A phenylalanine exposed on a loop was the most distinctive residue of this site, lying beside strands that carried isoleucines, histidines and a second phenylalanine. The target was an Hsp20/alpha crystallin family protein from Flavobacterium, possibly a single domain of it, and the binder was a nanobody. Every structure and binding effect described here was computed, not measured.

Target sequence: MTSKISLLEEENKLLKDSIKRNAENFLHSLHLIGIPHSKISKVGRNDSIAVLVHPFDIKLPEYEIYKIENNKKIKIENNNSTFFNYKFKPKSINDNRIKLVIKIPEKNKFVEINGDITIDIEN

Starting nanobody: QVQLVESGGGLVQAGGSLRLSCAASGSISGFQYMGWYRQAPGKERELVAAITSSGNTYYADSVKGRFTISRDNAKNTVYLQMNSLKPEDTAVYYCNFKLFKWVGDDFGEEDYWGKGTPVTVSS

In silico complex, binder last:
């Protein structure tokens, strides 16, 4: 009896620890998906892309959104949804990569999730 | 194979309302993204509204405050309530369901599209 209870309590702790590790590793597995408003964007035209944080069946804390331009992070806004809208204006046909980073607080640090979304552009 | 059938389109006066339905031939509980797109004659297809399996929604700027997307898992149906319709909303409306999954280290998606339902908004 006592030996069985002690084994169940140890198994329960191991399961809880596994869940905590999975939650921490889960944030590193998040993925940014881009769903363009327009099938093809045009150089010089304001456009937008819906950005999804996948998987969607989660509650996120307030996180920070940055764009990457010339290897520099530029803060755009904060968000707590698995959806956000990103507005842009392509400078050339080669300006077809949208590079984003979201910084999600976890304990006393941040998990950074990078997104690199390719779009179709024409003149 | 899941088939999507749109209904609820038609002719309506400006300022009027329509409710579009997208009925799936099978369960929609496995899909993670359900969106409505539209394509006016001579224009590219554009994203109008989307809803995720977690209930998060997206709306294009042109329809915010006028259109509402919703889902009913029991009926395997997604709805687009369109209020305060304008002639600029005239288009064929398509529903799109997506499933996202990992295949090894690759992140992939599966797309399903309906055949479309025409909407005409007269002045």
């Amino acid at each position: 009896m006592t030996s069985k209870i002690s084994l169940l309590e140890e198994e329960n702790k191991l399961l809880k620890d596994s869940i905590k590790r999975n939650a921490e590793n889960f944030l590193h597995s998040l993925h940014l998906i881009g769903i363009p408003h327009s099938k093809i964007s045009k150089v010089g035209r304001n456009d937008s892309i819906a950005v999804l944080v996948h998987p969607f069946d989660i509650k996120l804390p307030e996180y920070e959104i940055y764009k990457i331009e010339n290897n520099k992070k530029i803060k755009i806004e904060n968000n707590n949804s698995t959806f956000f809208n990103y507005k842009f204006k392509p400078k050339s046909i080669n300006d077809n990569r949208i590079k984003l980073v979201i910084k999600i607080p976890e304990k006393n640090k941040f998990v950074e999730i990078n997104g690199d979304i390719t779009i179709d552009i024409e003149n | 194979q899941v088939q999507l059938v749109e209904s609820g389109g038609g002719l309506v006066q400006a300022g009027g309302s329509l409710r579009l339905s997208c009925a799936a031939s099978g369960s929609i509980s496995g899909f993670q993204y359900m969106g409505w797109y539209r394509q006016a004659p001579g224009k590219e297809r554009e994203l109008v509204a989307a809803i995720t399996s977690s209930g998060n929604t997206y709306y294009a700027d042109s329809v915010k405050g006028r259109f509402t997307i919703s889902r009913d898992n029991a009926k395997n149906t997604v709805y687009l309530q369109m209020n305060s319709l304008k002639p600029e909303d005239t288009a064929v409306y398509y529903c799109n369901f997506k499933l996202f999954k990992w295949v090894g280290d690759d992140f992939g998606e599966e797309d399903y599209w309906g055949k479309g339902t025409p909407v005409t908004v007269s002045s």

Numbering runs sequentially along each chain, without an antibody scheme. Mutations were all in the binder, and "the parent" means the best design at that point.

## Trial 1: position 50

A to V at position 50 scored far below the parent. This CDR2 alanine had only grazed target F83, and the valine variant could not be placed reliably on the target. There may have been no room for a branched side chain.

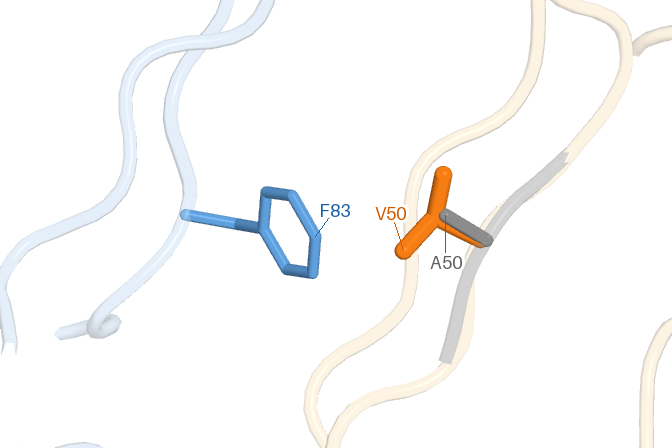
A to V at position 50 near target F83, with the old side chain gray, the new one orange and target residues blue. Only one of the repeated predictions is pictured each time, with dashes for its possible hydrogen bonds; the text goes by what most predictions agree on, which may be fewer bonds.

## Trial 2: position 107

F to Y at position 107 was predicted to impair binding. In CDR3, the tyrosine kept the phenylalanine's packing against target H31, I33 and H54 and added a hydrogen bond to H54. That bond may not have repaid the cost of taking a hydroxyl out of water.

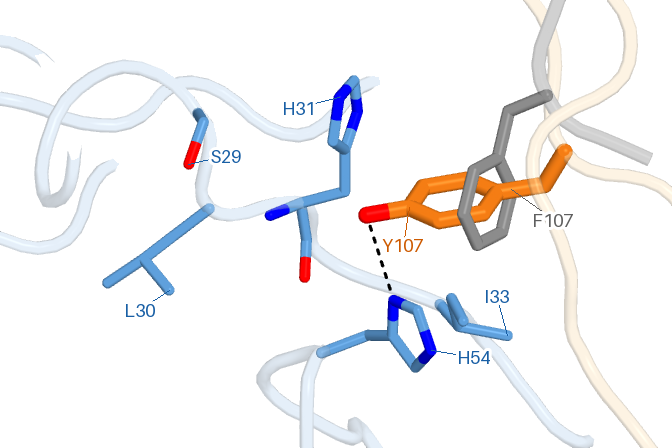
F to Y at position 107, with target H31, I33 and H54.

## Trial 3: positions 33 and 53

With Y to D at position 33 and S to E at position 53, predicted affinity was much lower. Binder Y33, in CDR1, had rested on target I35 and F83, while S53, in CDR2, had brushed target F56. No dependable pose emerged. Carboxylates probably suited these nonpolar neighbours poorly, though the two effects could not be separated.

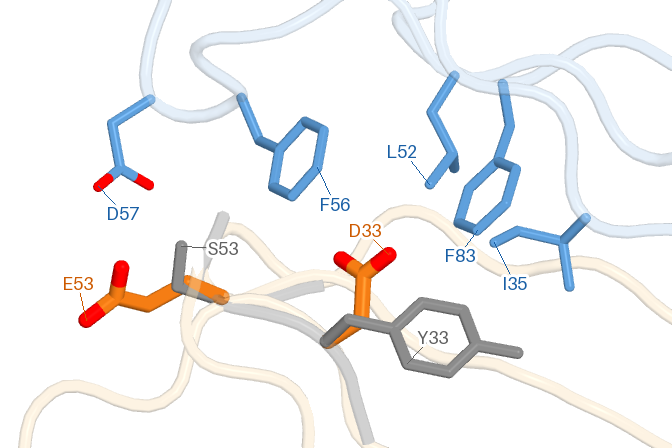
Y to D at position 33 and S to E at position 53, with target I35, F56 and F83.

## Trial 4: position 54

S to G at position 54 left predicted binding essentially unchanged, and the parent stayed. The CDR2 serine had packed against target F56 and hydrogen-bonded to its backbone, whereas glycine only skimmed F56 and D57. Those serine contacts appeared dispensable.

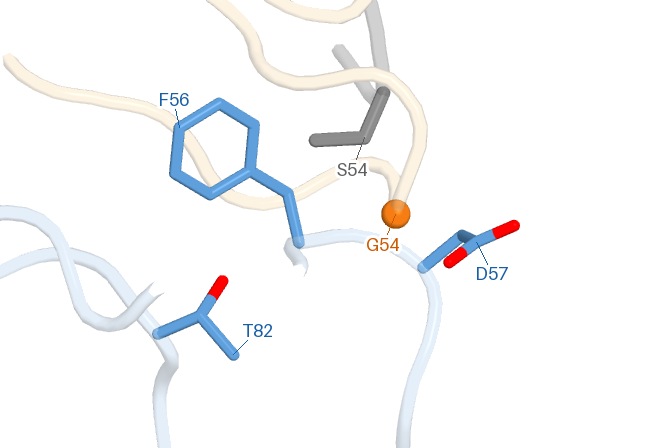
S to G at position 54, with target F56, D57 and T82.

## Trial 5: position 52

T to Y at position 52 made the nanobody far less likely to bind, by the model. The CDR2 threonine had sat against both target F56 and F83. The variant had no convincing pose, perhaps because a third ring could not fit there.

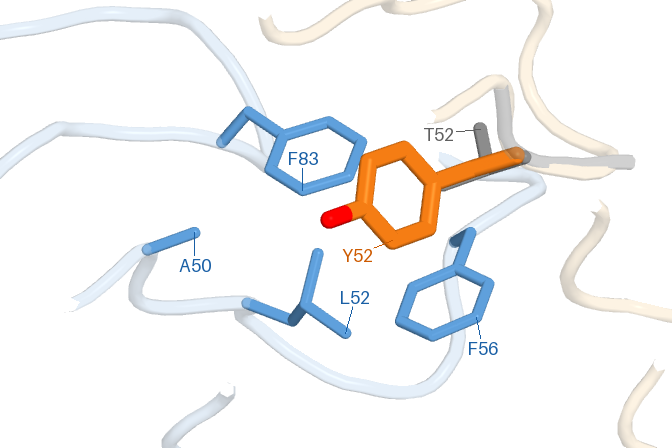
T to Y at position 52, with target L52, F56 and F83.

## Trial 6: position 33

Y to K at position 33 greatly reduced predicted binding. The tyrosine's packing on target I35 and F83 gave way to an unresolved pose. Lysine presumably brought a charge to a hydrophobic patch with nothing to compensate it.

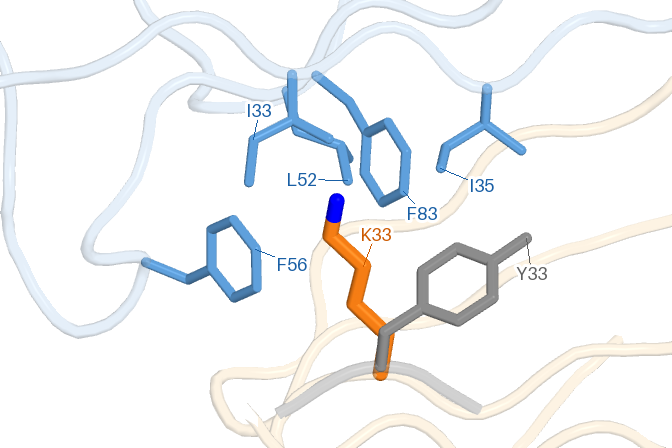
Y to K at position 33, with target I35, L52 and F83.

## Trial 7: position 107

For F to L at position 107, predicted affinity was far lower, and no trustworthy complex was found. Leucine was still hydrophobic, but probably could not replace the flat ring that had spanned target H31, I33 and H54.

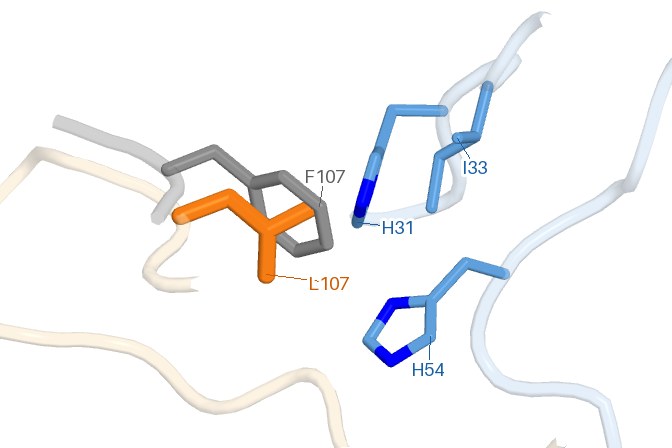
F to L at position 107, with target H31, I33 and H54.

## Trial 8: position 33

Y to V at position 33 was predicted to improve binding, and this variant became the parent. Valine kept the contact with target I35 but gave up F83, and the pose shifted. Binder F31 settled against target I33, H54 and F56, while binder Q32 lost its contacts with H54 and F56, and binder L47 lost a hydrogen bond to target H37. A compact nonpolar side chain may have let the surfaces seat better.

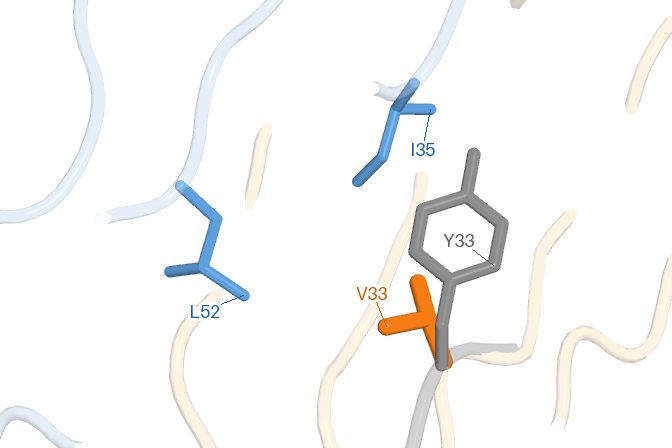
Y to V at position 33, with target I35 and L52.

## Trial 9: position 98

K to W at position 98 scored below the parent. The CDR3 lysine had scarcely reached target I35 and P36, and tryptophan packed against both. Target K39 gained a salt bridge with binder D111 and lost both its packing and its like-charge encounter with binder R45. These mostly attractive-looking changes did not explain the decline.

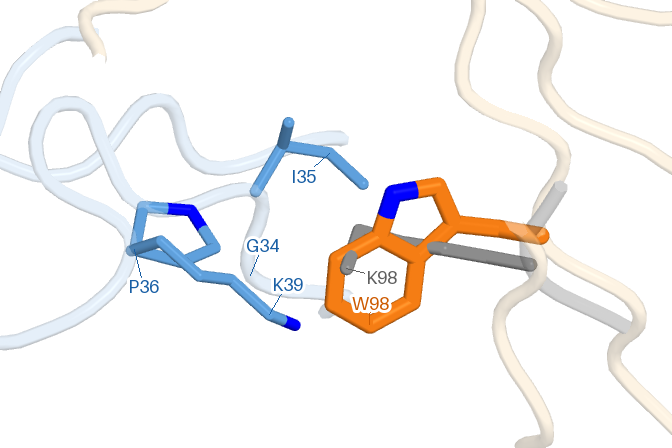
K to W at position 98, with target I35, P36 and K39.

## Trial 10: positions 100 and 107

F to L at position 100, together with F to L at position 107, reduced predicted binding. Both CDR3 rings had packed on target I33. L100 made only glancing contact with target I33 and L52, while L107 kept I33 but lost H31. Binder F31 also came off target I33. Thinner coverage of that strand was a plausible cause, although neither mutation was tested alone on this parent.

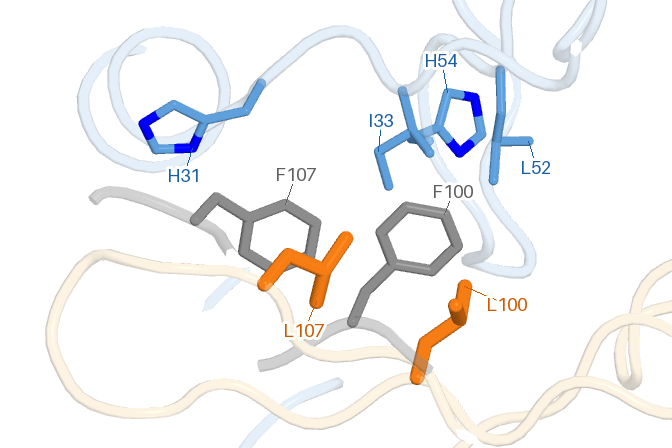
F to L at positions 100 and 107, with target H31, I33, L52 and H54.

## Trial 11: positions 31 and 58

Predicted affinity was higher with F to I at position 31 and Y to M at position 58, and both were carried forward. In CDR1, F31 had covered target I33, L52, H54 and F56, yet isoleucine made no lasting contact. Binder Q32 regained its hydrogen bond to target H54 and its packing on F56. In CDR2, methionine kept the tyrosine's contacts with target A50 and F83 and exchanged a hydrogen bond to N85 for packing on F84 and N85. This trial alone could not apportion the gain.

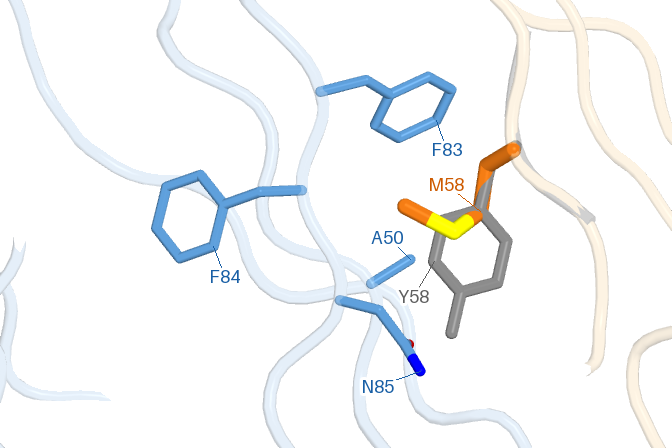
Y to M at position 58, with target A50, F83, F84 and N85.

## Trial 12: position 58

M to Y at position 58, a reversion, scored about level with the parent, so methionine stayed. Tyrosine restored the hydrogen bond to target N85 and lost the F84 contact, while binder E46 and L47 gained hydrogen bonds to target H37. Since either residue served, the previous gain pointed to I31. Removing the ring there may have freed Q32 to reach the target.

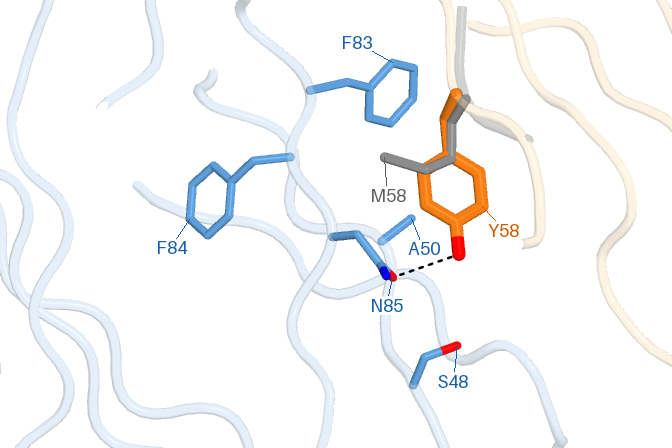
M to Y at position 58, with target A50, F83, F84 and N85.

## Trial 13: position 56

N to H at position 56 improved predicted binding and gave a new parent. The CDR2 asparagine had hydrogen-bonded to target T82 and packed on F83, but histidine only brushed F56 and T82. The binder also lost the S54 hydrogen bond, M58's contact with target A50 and D61's salt bridge with target K87.

The gains came in the framework: binder Y37 hydrogen-bonded to the backbone of target P36, binder R45 paired backbone to backbone with target K39, and binder E44 packed on target K42. The benefit may therefore have been indirect, through a better fit along that stretch.

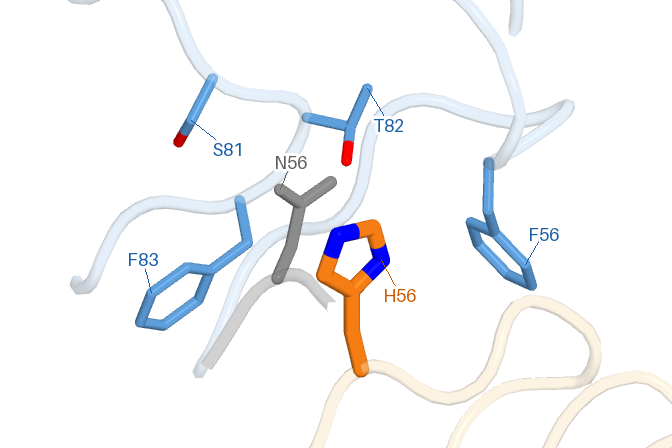
N to H at position 56, with target F56, T82 and F83.

## Trial 14: position 33

V to T at position 33 was predicted to impair binding severely. Valine had packed on target I35 and F56, and the variant yielded no reliable pose. Threonine has nearly the same shape, so the likely problem was a hydroxyl replacing a methyl close against this nonpolar surface.

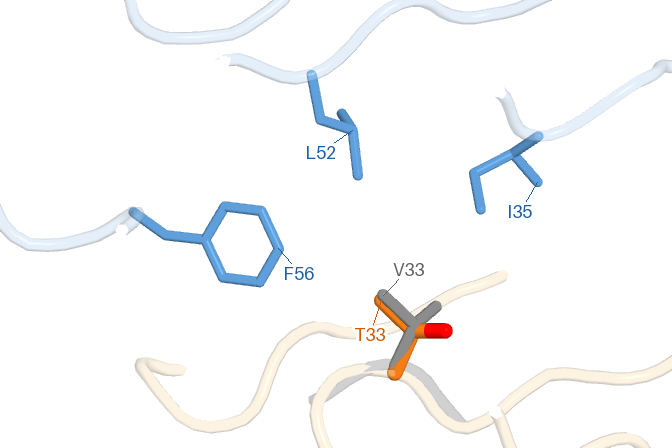
V to T at position 33, with target I35, L52 and F56.

## Trial 15: position 52

T to V at position 52 made no appreciable difference to predicted affinity, and threonine was retained. Both residues packed on target F56, although the variant brought binder R45 near the like charge of target K39. Small size seemed to matter more here than polarity.

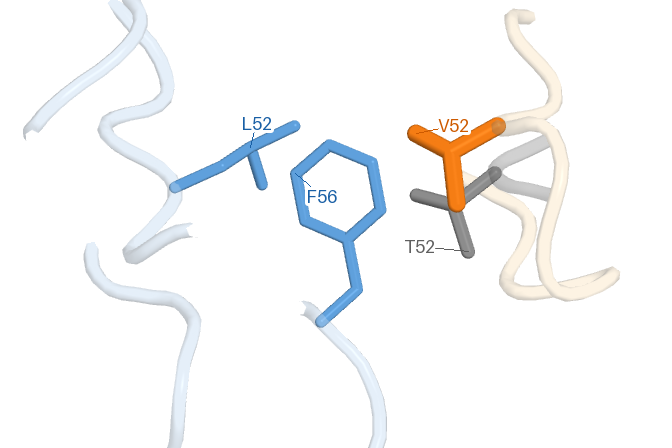
T to V at position 52, with target L52 and F56.

## What the predictions favored

The best design came from trial 13 and carried I31, V33, H56 and M58. It scored far above the starting nanobody, with a moderately confident predicted interface.

Final sequence: QVQLVESGGGLVQAGGSLRLSCAASGSISGIQVMGWYRQAPGKERELVAAITSSGHTMYADSVKGRFTISRDNAKNTVYLQMNSLKPEDTAVYYCNFKLFKWVGDDFGEEDYWGKGTPVTVSS

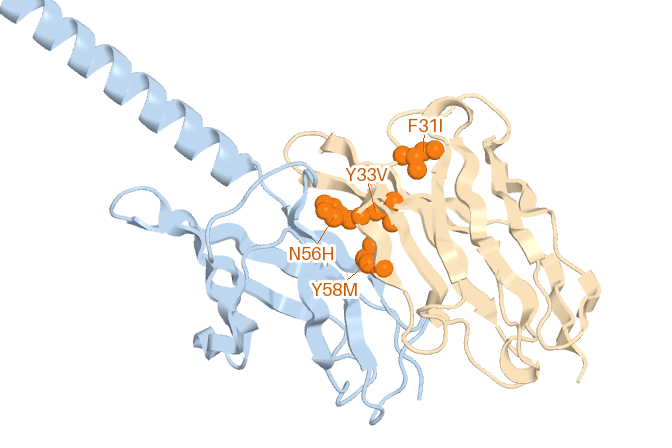
The final complex, with the target pale blue, the binder pale orange and side chains differing from the start as orange spheres.

The predictions favored nonpolar cover for target I33, I35 and F56. Binder position 33 did best with compact, hydrophobic valine against I35 and F56. Phenylalanine was preferred at 107, over target H31 and I33, with F100 beside it on I33. Position 52 suited a small threonine or valine against F56, and 58 accepted methionine or tyrosine against target F83. Isoleucine at 31 and histidine at 56 seemed to help indirectly.

Polar contacts complemented this packing, though their residues were not mutated. Binder Q32 hydrogen-bonded to target H54, binder Y37, R45 and L47 bonded to the target backbone at P36, K39 and H37, and binder E44 formed salt bridges with target K42 and R45.

The predictions argued against charged or small polar residues at binder position 33, extra bulk at 50, large rings at 52 or 98, and tyrosine or leucine at 107. An added hydrogen bond or more packing did not by itself raise predicted affinity.